# Fitting a nanobody to a prolamin-like domain

The surface this nanobody covers is made of helices and loops, with hydrophobic side chains lying among lysines and exposed backbone. It belongs to a prolamin-like domain containing protein from Cannabaceae.

Target sequence: MEVFCLATRATAIMLMLQGVLVVTTSTAAPPPVSEFLHDCEVKIASCGKEIFLNIVKNATVTTACCHRLVFMGKPCHDGLVSHLVSLPSFKGNKAQLLAAAQRIWDYCASVPY

Starting nanobody: QVQLVESGGGLVQAGGSLRLSCAASGSTSNLFAMGWYRQAPGKQRELVAVIIGEVLPSYADSVEGRSTISSDNAKNTVYLQLSSLKPEDTAVYYCNAVVFQDSDSIDVEEYWGQGTQVTVSS

A model of the two together, with the target as the first chain:
């Protein structure tokens, strides 16, 4: 049963035409992000939370995560931050977050490799 | 001001799967991110997964490829699906929430649940 129809064994065949796209929606899926930003998120992985907490709580950023940020690159950094402040759930001060994101980039770019 | 209630923990055999739930209540209008940490006996608490703004999931390397974090924003609930469970996944799993203190700053507060035990037997 191929086509991975395990969760849809009996009914999958009857719905192959249309509503089949809901085949896995037992929970709300995140809205799609652009493929570029998705690739950025993979590159930064769990270091993204560490960077964010530095921006909003002055938490320490490890040298390893600074290197990962710089490896991900400035276009990714700027894109992820811009997307983050544009989210409906973002309730903070946009200008302050953008400024803090620039400061952490500058700091991490100066860390010896 | 935000209360987090975890559920879904328990005993499971290695190779099995589990779904954890965390419901947030209280002053949730400035809720920005939710996630899961875990702490095994004698170890430091470590990040497992986080979802920011319901759209940006991120995972620790140790669970990448076998975990999925998702949210139901209508219920202020976040889920963590773990599969291919290993004895090393045995820990207390804590829900975490990040909330902006107000709309004129970027200062945040973190809230923690009481934890739910996950035990993976070999």
């Amino acid at each position: 049963m191929e086509v991975f129809c395990l969760a849809t064994r009996a009914t999958a065949i009857m719905l192959m035409l249309q509503g089949v796209l809901v085949v896995t929606t037992s929970t709300a899926a995140p809205p799609p992000v652009s493929e570029f930003l998705h690739d950025c998120e993979v590159k930064i992985a769990s270091c993204g939370k560490e960077i964010f907490l530095n921006i909003v709580k002055n938490a320490t950023v490890t040298t390893a995560c600074c290197h990962r940020l710089v490896f991900m690159g400035k276009p990714c950094h700027d894109g992820l931050v811009s997307h983050l402040v544009s989210l409906p759930s973002f309730k903070g001060n946009k200008a302050q977050l953008l400024a803090a994101a620039q400061r952490i980039w500058d700091y991490c770019a100066s860390v010896p490799y | 001001q935000v209360q987090l209630v975890e559920s879904g923990g328990g005993l499971v055999q290695a190779g099995g799967s589990l779904r954890l739930s965390c419901a947030a209540s209280g002053s949730t209008s400035n809720l920005f991110a939710m996630g899961w940490y875990r702490q095994a006996p004698g170890k430091q608490r470590e990040l497992v997964a986080v979802i920011i703004g319901e759209v940006l999931p991120s995972y620790a390397d140790s669970v990448e490829g076998r975990s999925t974090i998702s949210s139901d924003n209508a219920k202020n609930t976040v889920y963590l699906q773990l599969s291919s469970l290993k004895p090393e996944d045995t820990a207390v799993y804590y829900c975490n929430a990040v909330v902006f203190q107000d709309s004129d700053s970027i200062d945040v507060e973190e809230y923690w649940g009481q934890g739910t035990q996950v035990t993976v037997s070999s």

Numbering is sequential along each chain, without an antibody numbering scheme. All structures and binding outcomes here are computational estimates, and none has been measured. Each step edits the nanobody, whose binding loops are CDR1, CDR2 and CDR3, and compares the result with the running best.

## The hydrophobic face and its borders

Problem: Step 1 makes Phe32→Arg in CDR1 and Ser58→Pro in CDR2. How does the starting design respond?

Solution: Predicted binding is far weaker, with no reliable pose. Phe32 lay against target Phe52, Leu84, Ser89 and Phe90, and Ser58 hydrogen-bonded to the backbone of target Ala45. Arginine brings charge to a greasy patch and proline lacks serine's hydroxyl, so either could be responsible.

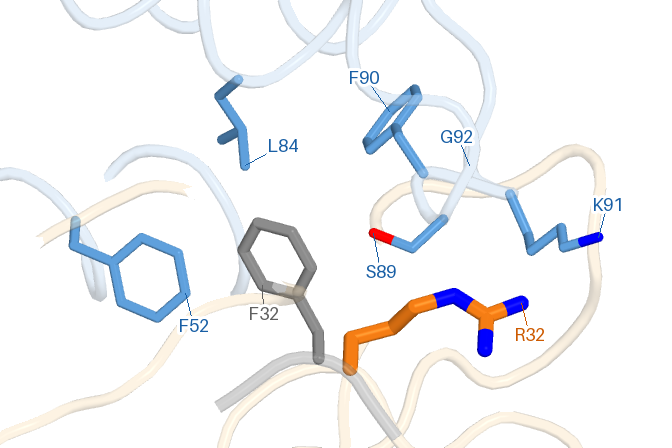
Phe32→Arg near target Phe52, Leu84 and Phe90, with the old side chain gray, the new one orange and target residues blue. Here and below, any dashes link polar atoms that lie close in one sampled model; some don't hold up in repeat predictions, and the text doesn't count them.

Problem: What follows in step 2 from Asn96→Thr and Ser103→Leu, both in CDR3?

Solution: The variant falls far behind in the prediction and cannot be placed with confidence. Asn96 only grazed target Lys49, and Ser103 the target's Lys91–Asn93 loop. Such light contacts do not explain the loss.

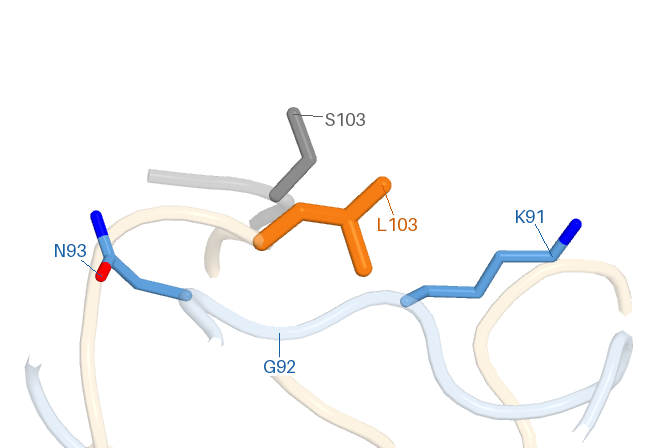
Ser103→Leu, overlaid on the earlier design's pose, beside target Lys91, Gly92 and Asn93.

Problem: Step 3 shortens one CDR3 side chain with Ile106→Val. Does a single carbon matter?

Solution: The modelled interaction gets weaker, and the pose becomes uncertain. Ile106 nestled among target Ile55, Val56, Asn93, Gln96 and Leu97. Valine is also hydrophobic and branched, so it probably just fills this site less well.

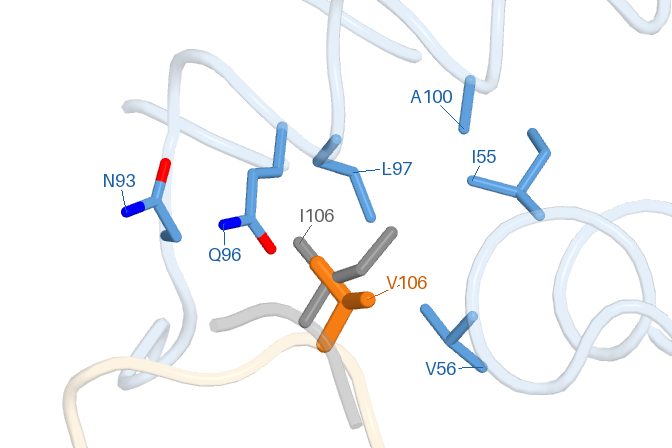
Ile106→Val among target Ile55, Val56, Gln96 and Leu97.

## CDR2 and the loops beside it

Problem: In step 4, CDR2 receives Pro57→Ile. What does that do?

Solution: It comes out ahead in the prediction and becomes the running best. Both residues merely brush target Glu41, but the surroundings shift. Binder Ile52 reaches target Leu53, binder Leu56 reaches Glu41, and binder Phe32 trades target Phe52, Leu84 and Ser89 for Val56. Removing proline's ring may let the loop settle differently.

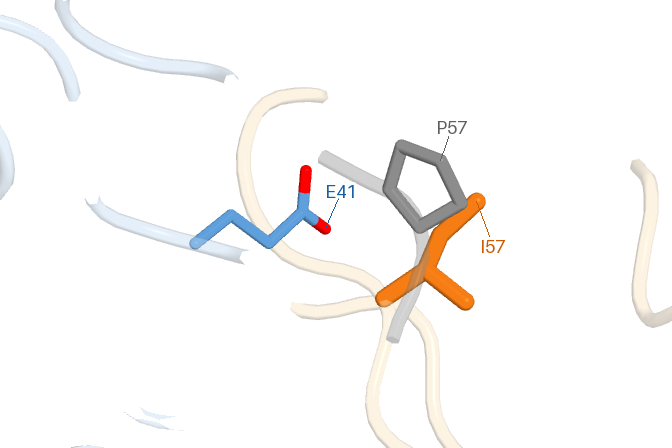
Pro57→Ile beside target Glu41.

Problem: Step 5 pairs Tyr59→Thr in CDR2 with Ser105→Thr in CDR3. How do the threonines fare?

Solution: Predicted binding is stronger, and both are carried forward. Tyr59 hardly met target Ser46, whereas Thr59 forms a backbone-to-backbone hydrogen bond with it. Position 105 keeps its backbone bond to target Asn93. The packing shifts of step 4 reverse, returning binder Phe32 to its original patch. Threonine favors extended backbones, which may help at either position.

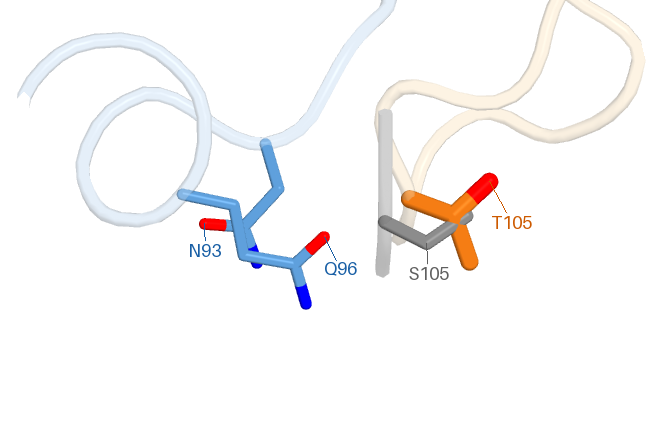
Ser105→Thr near target Asn93 and Gln96.

Problem: What happens when step 6 combines Asn30→Gly in CDR1 with Val55→Leu in CDR2?

Solution: The modelled interaction strengthens, giving a new running best. Position 30 stays at the fringe of target Lys91, while the longer Leu55 rests on target His83 instead of Leu87. Binder Phe32 picks up Leu87, and binder Ile52 and Leu56 gain target Leu84 and Glu41, respectively. Fuller packing is a plausible reason, though neither edit is tested alone.

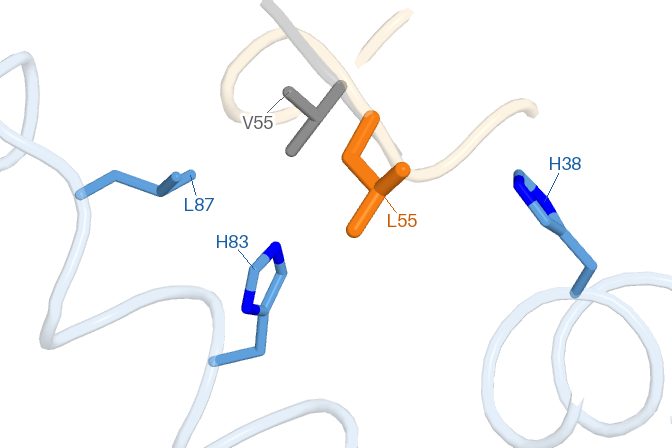
Val55→Leu near target His83 and Leu87.

## Around the target's Lys91–Asn93 loop

Problem: Step 7 changes neighbors in CDR3 with Ser103→Gln and Asp104→His. Does the prediction move?

Solution: Predicted binding is about the same, so the running best stays. Gln103 makes backbone hydrogen bonds to target Lys91 and Asn93, which serine only skimmed, and His104 preserves the backbone bond to target Gln96. Binder Leu47 and Ser58 lose their packing on target Ser46 and Gly48, respectively, perhaps offsetting any gain.

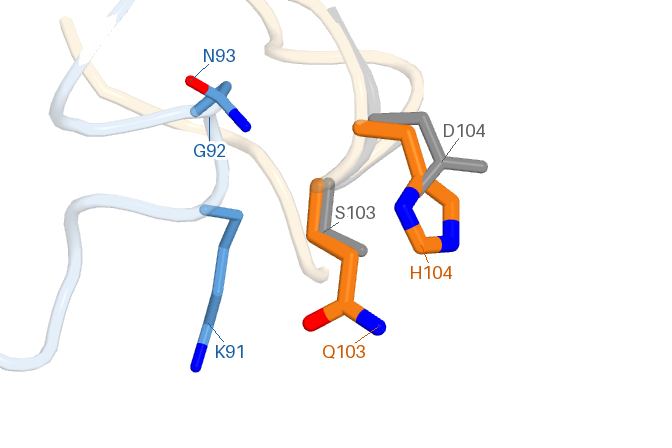
Ser103→Gln and Asp104→His by target Lys91, Gly92 and Asn93.

Problem: What comes of Val50→Ser in CDR2 with Ser103→Asn in CDR3, in step 8?

Solution: The two designs finish roughly level in the prediction, and neither edit is kept. Ser50 retains valine's packing on target Lys49 and adds a hydrogen bond, but binder framework residue Tyr37 loses its own bond to that lysine. One polar partner seems to replace another. Asn103, like serine, makes little contact.

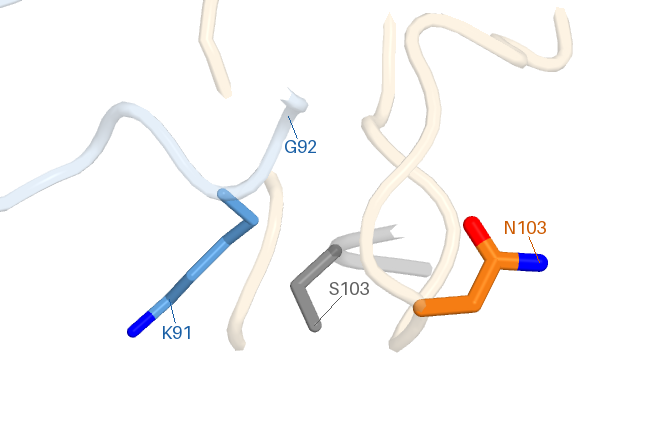
Ser103→Asn beside target Lys91 and Gly92.

Problem: Step 9 introduces Ser29→His in CDR1 and Asp102→His in CDR3. What is their effect?

Solution: This pair comes out ahead in the prediction and joins the running best. His29 leans on target Lys91, which serine scarcely reached, while position 102 stays peripheral to target Lys91 and Gly92. Binder Leu47 and Ser58 lose the same packing as in step 7. A ring against lysine's long carbon chain could explain the gain, but His102 may contribute too.

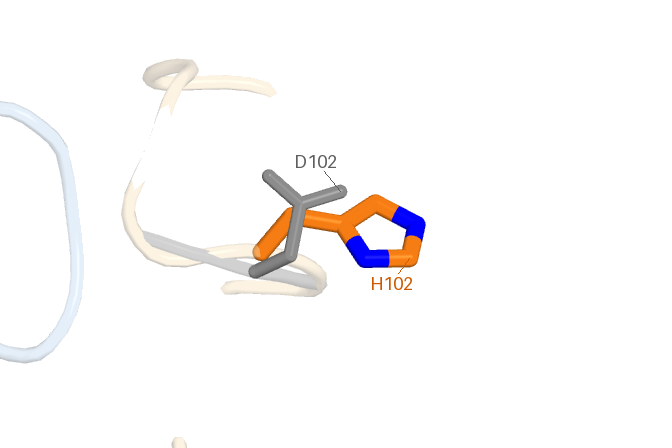
Asp102→His, with no target residue close enough to be drawn.

## Where CDR3 packs against the target

Problem: How does the design take step 10, Leu56→Thr in CDR2 with Phe100→Tyr in CDR3?

Solution: The modelled interaction gets much weaker, and no dependable pose emerges. Leu56 rested on target Glu41, and Phe100 on target Val56, Phe90, Lys91 and Gly92. Tyrosine's hydroxyl may be hard to accommodate there, or the shorter threonine may lose useful packing.

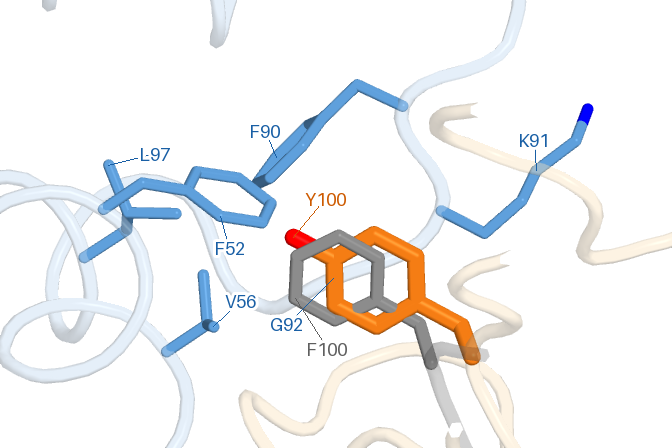
Phe100→Tyr near target Val56, Phe90, Lys91 and Gly92.

Problem: Step 11 makes Leu31→Tyr in CDR1 and Ile106→Thr in CDR3. Where does this leave the design?

Solution: It lands far behind in the prediction. Leu31 grazed target Ser89, and Tyr31 finds no consistent partner. Thr106 still touches target Gln96 and Leu97 and hydrogen-bonds to Gln96, but gives up packing on Asn93. Binder His29 and Phe32 also shed contacts. As with valine, a shorter side chain at 106 may fit poorly, although Tyr31 could share the blame.

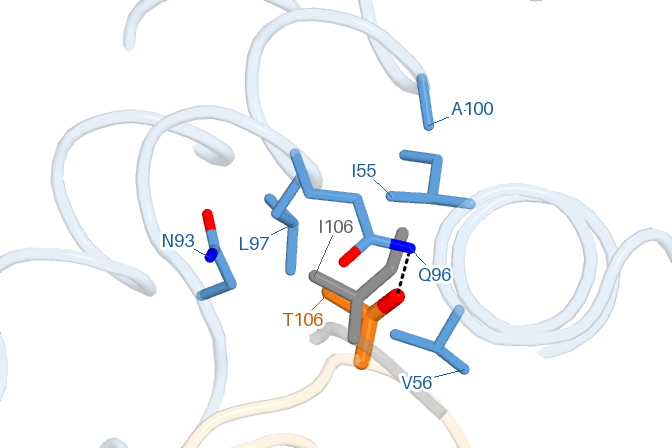
Ile106→Thr near target Asn93, Gln96 and Leu97.

Problem: Step 12 makes only Phe100→Ile in CDR3. How do ring and branched chain compare?

Solution: Predicted binding is much weaker with isoleucine. It keeps target Phe90 but loses Val56, Lys91 and Gly92. Binder Thr105 and Ile106 let go of target Asn93, and binder His29 leaves Lys91. Hydrophobicity alone appears insufficient: the broad phenyl ring probably seats CDR3 against the target's loop.

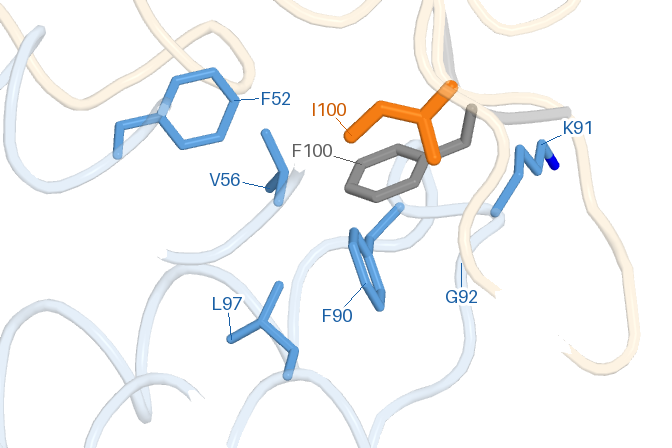
Phe100→Ile near target Val56, Phe90, Lys91 and Gly92.

## Across the three binding loops

Problem: What results from step 13, Phe32→Tyr in CDR1 with Asp104→Ile in CDR3?

Solution: The modelled interaction weakens sharply. Tyr32 keeps most of phenylalanine's packing and hydrogen-bonds to the backbone of target Leu84, but loses Leu87. The backbone bond from position 104 moves from target Gln96 to Asn93, while binder Ser103 and Thr105 lose theirs to Asn93. Either the added hydroxyl or a rearranged CDR3 could be costly.

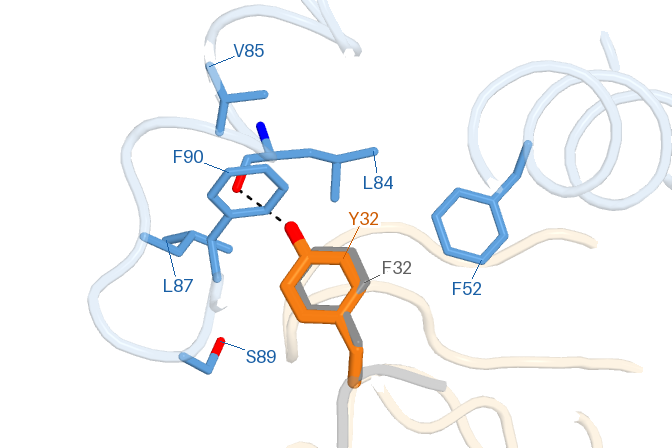
Phe32→Tyr among target Phe52, Leu84, Leu87 and Phe90.

Problem: Step 14 tries Glu54→Arg in CDR2 and His102→Phe in CDR3. What does the model make of them?

Solution: Predicted binding drops steeply, with no trustworthy pose. Glu54 had only slight contact with target Ser89, and His102 with target Lys91 and Gly92, so contacts offer no explanation. Reversing a charge near a lysine-bearing surface is one possible cause.

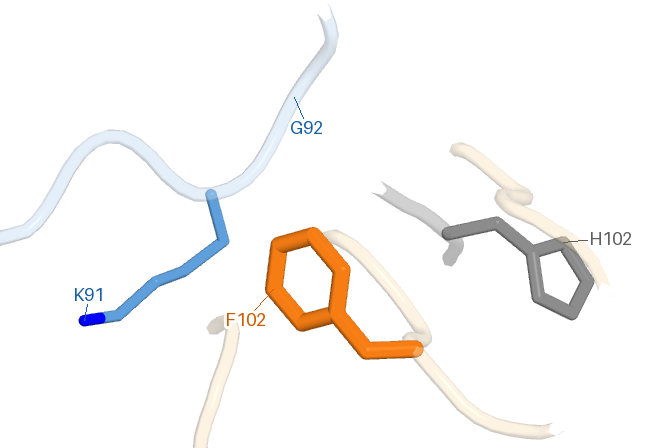
His102→Phe, overlaid on the earlier design's pose, beside target Lys91 and Gly92.

Problem: In step 15, Gly30→Asp in CDR1 accompanies Thr59→Tyr, which restores the original CDR2 residue. How does the pair do?

Solution: The prediction puts it far behind. Asp30 packs against target Lys91, which glycine hardly touched, while binder His29 loses that contact. Tyr59, like Thr59 in the running best, only skims target Ala45 and Ser46, and binder Ser58 loses its bond to the backbone of target Lys49. Aspartate may displace His29, or tyrosine may unsettle CDR2.

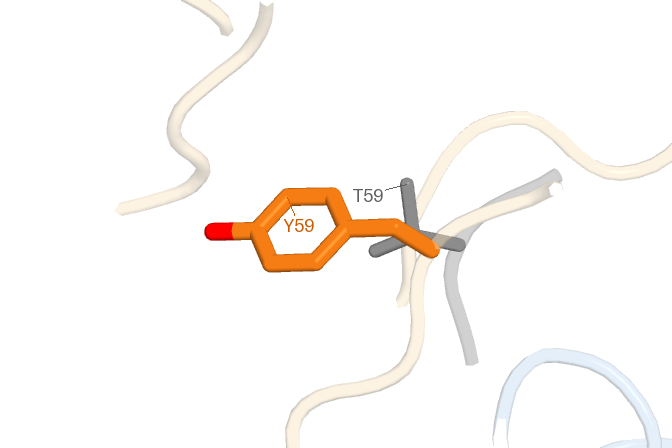
Thr59→Tyr, with no target residue near enough to be drawn.

Problem: What do Gly53→Met in CDR2 and Ile106→Asn in CDR3 bring in step 16?

Solution: The modelled interaction is far weaker. Gly53 sat lightly beside target Leu84, Leu87 and Ser89, and Met53 brushes only Ser89. Asn106 touches target Val56 and Leu97 and bonds to the Asn93 backbone, but no longer packs on Gln96. Binder His29, Phe32 and Ile52 lose contacts too. Methionine may crowd CDR2, and a polar amide may suit position 106 poorly.

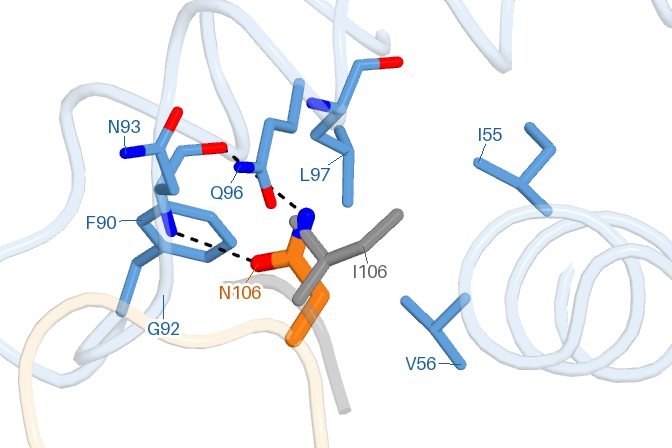
Ile106→Asn near target Val56, Asn93, Gln96 and Leu97.

Problem: Step 17 combines Phe32→Arg in CDR1 with Thr59→Val in CDR2. What is the outcome?

Solution: Predicted binding is much weaker. Arg32 holds no lasting contact with the target, abandoning the patch phenylalanine covered. Val59 gains a backbone bond to target Ser46, while binder His29 and Phe100 lose target Lys91. Together with step 1, this suggests that the patch disfavors a charge, though arginine is never tested alone.

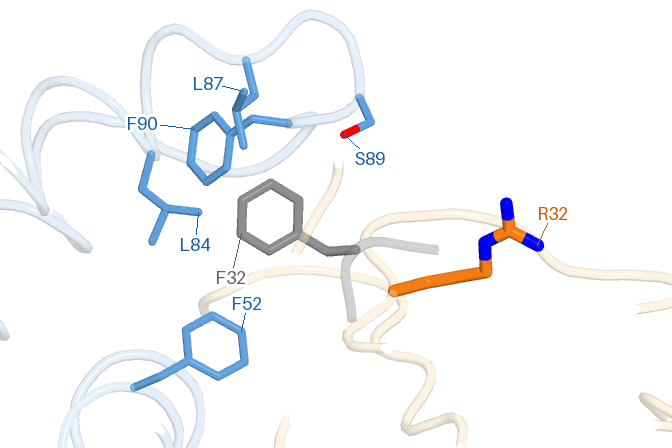
Phe32→Arg near target Phe52, Leu84, Leu87 and Phe90.

Problem: How do Phe32→Tyr in CDR1 and Ser58→His in CDR2 perform in step 18?

Solution: They come out far behind in the prediction. Tyr32 again bonds to the backbone of target Leu84 and loses Leu87. His58 packs on target Ala45 and Ser46, giving up serine's hydrogen bonds to the Ala45 and Lys49 backbone. Either change could do the damage.

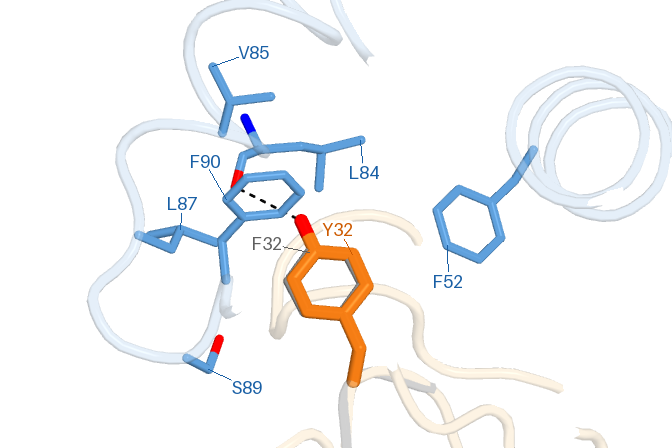
Phe32→Tyr near target Phe52, Leu84, Leu87 and Phe90.

## The whole interface

The best design overall comes from step 9 and carries Ser29→His, Asn30→Gly, Val55→Leu, Pro57→Ile, Tyr59→Thr, Asp102→His and Ser105→Thr. Its modelled interface is confident, and its predicted binding is far stronger than the starting design's.

Final nanobody: QVQLVESGGGLVQAGGSLRLSCAASGSTHGLFAMGWYRQAPGKQRELVAVIIGELLISTADSVEGRSTISSDNAKNTVYLQLSSLKPEDTAVYYCNAVVFQHSDTIDVEEYWGQGTQVTVSS

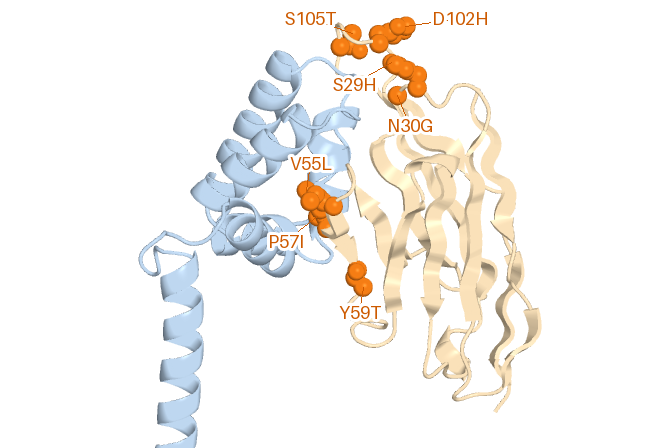
The final complex, with the target pale blue, the binder pale orange and side chains that differ from the start as orange spheres.

The predictions favor three hydrophobic anchors on the binder: Phe32 on target Phe52, Leu84, Leu87 and Phe90; Phe100 against target Val56 and Phe90–Gly92; and Ile106 beside target Gln96 and Leu97. Single edits support the ring at 100 and the full isoleucine at 106, while the case for Phe32 rests on paired edits.

Around these anchors, the favored design meets target Lys49 with hydrogen bonds from Tyr37 and Asn96, target Lys57 with a salt bridge from Glu110, and target Lys91 with the ring of His29. Its small Ser58 bonds to the target's backbone, and the backbone of binder residues 103–105 engages target Asn93 and Gln96. In CDR2, isoleucine is preferred to proline at 57.

The predictions argue against shrinking the anchors or making them polar or charged, even when that brings a new hydrogen bond.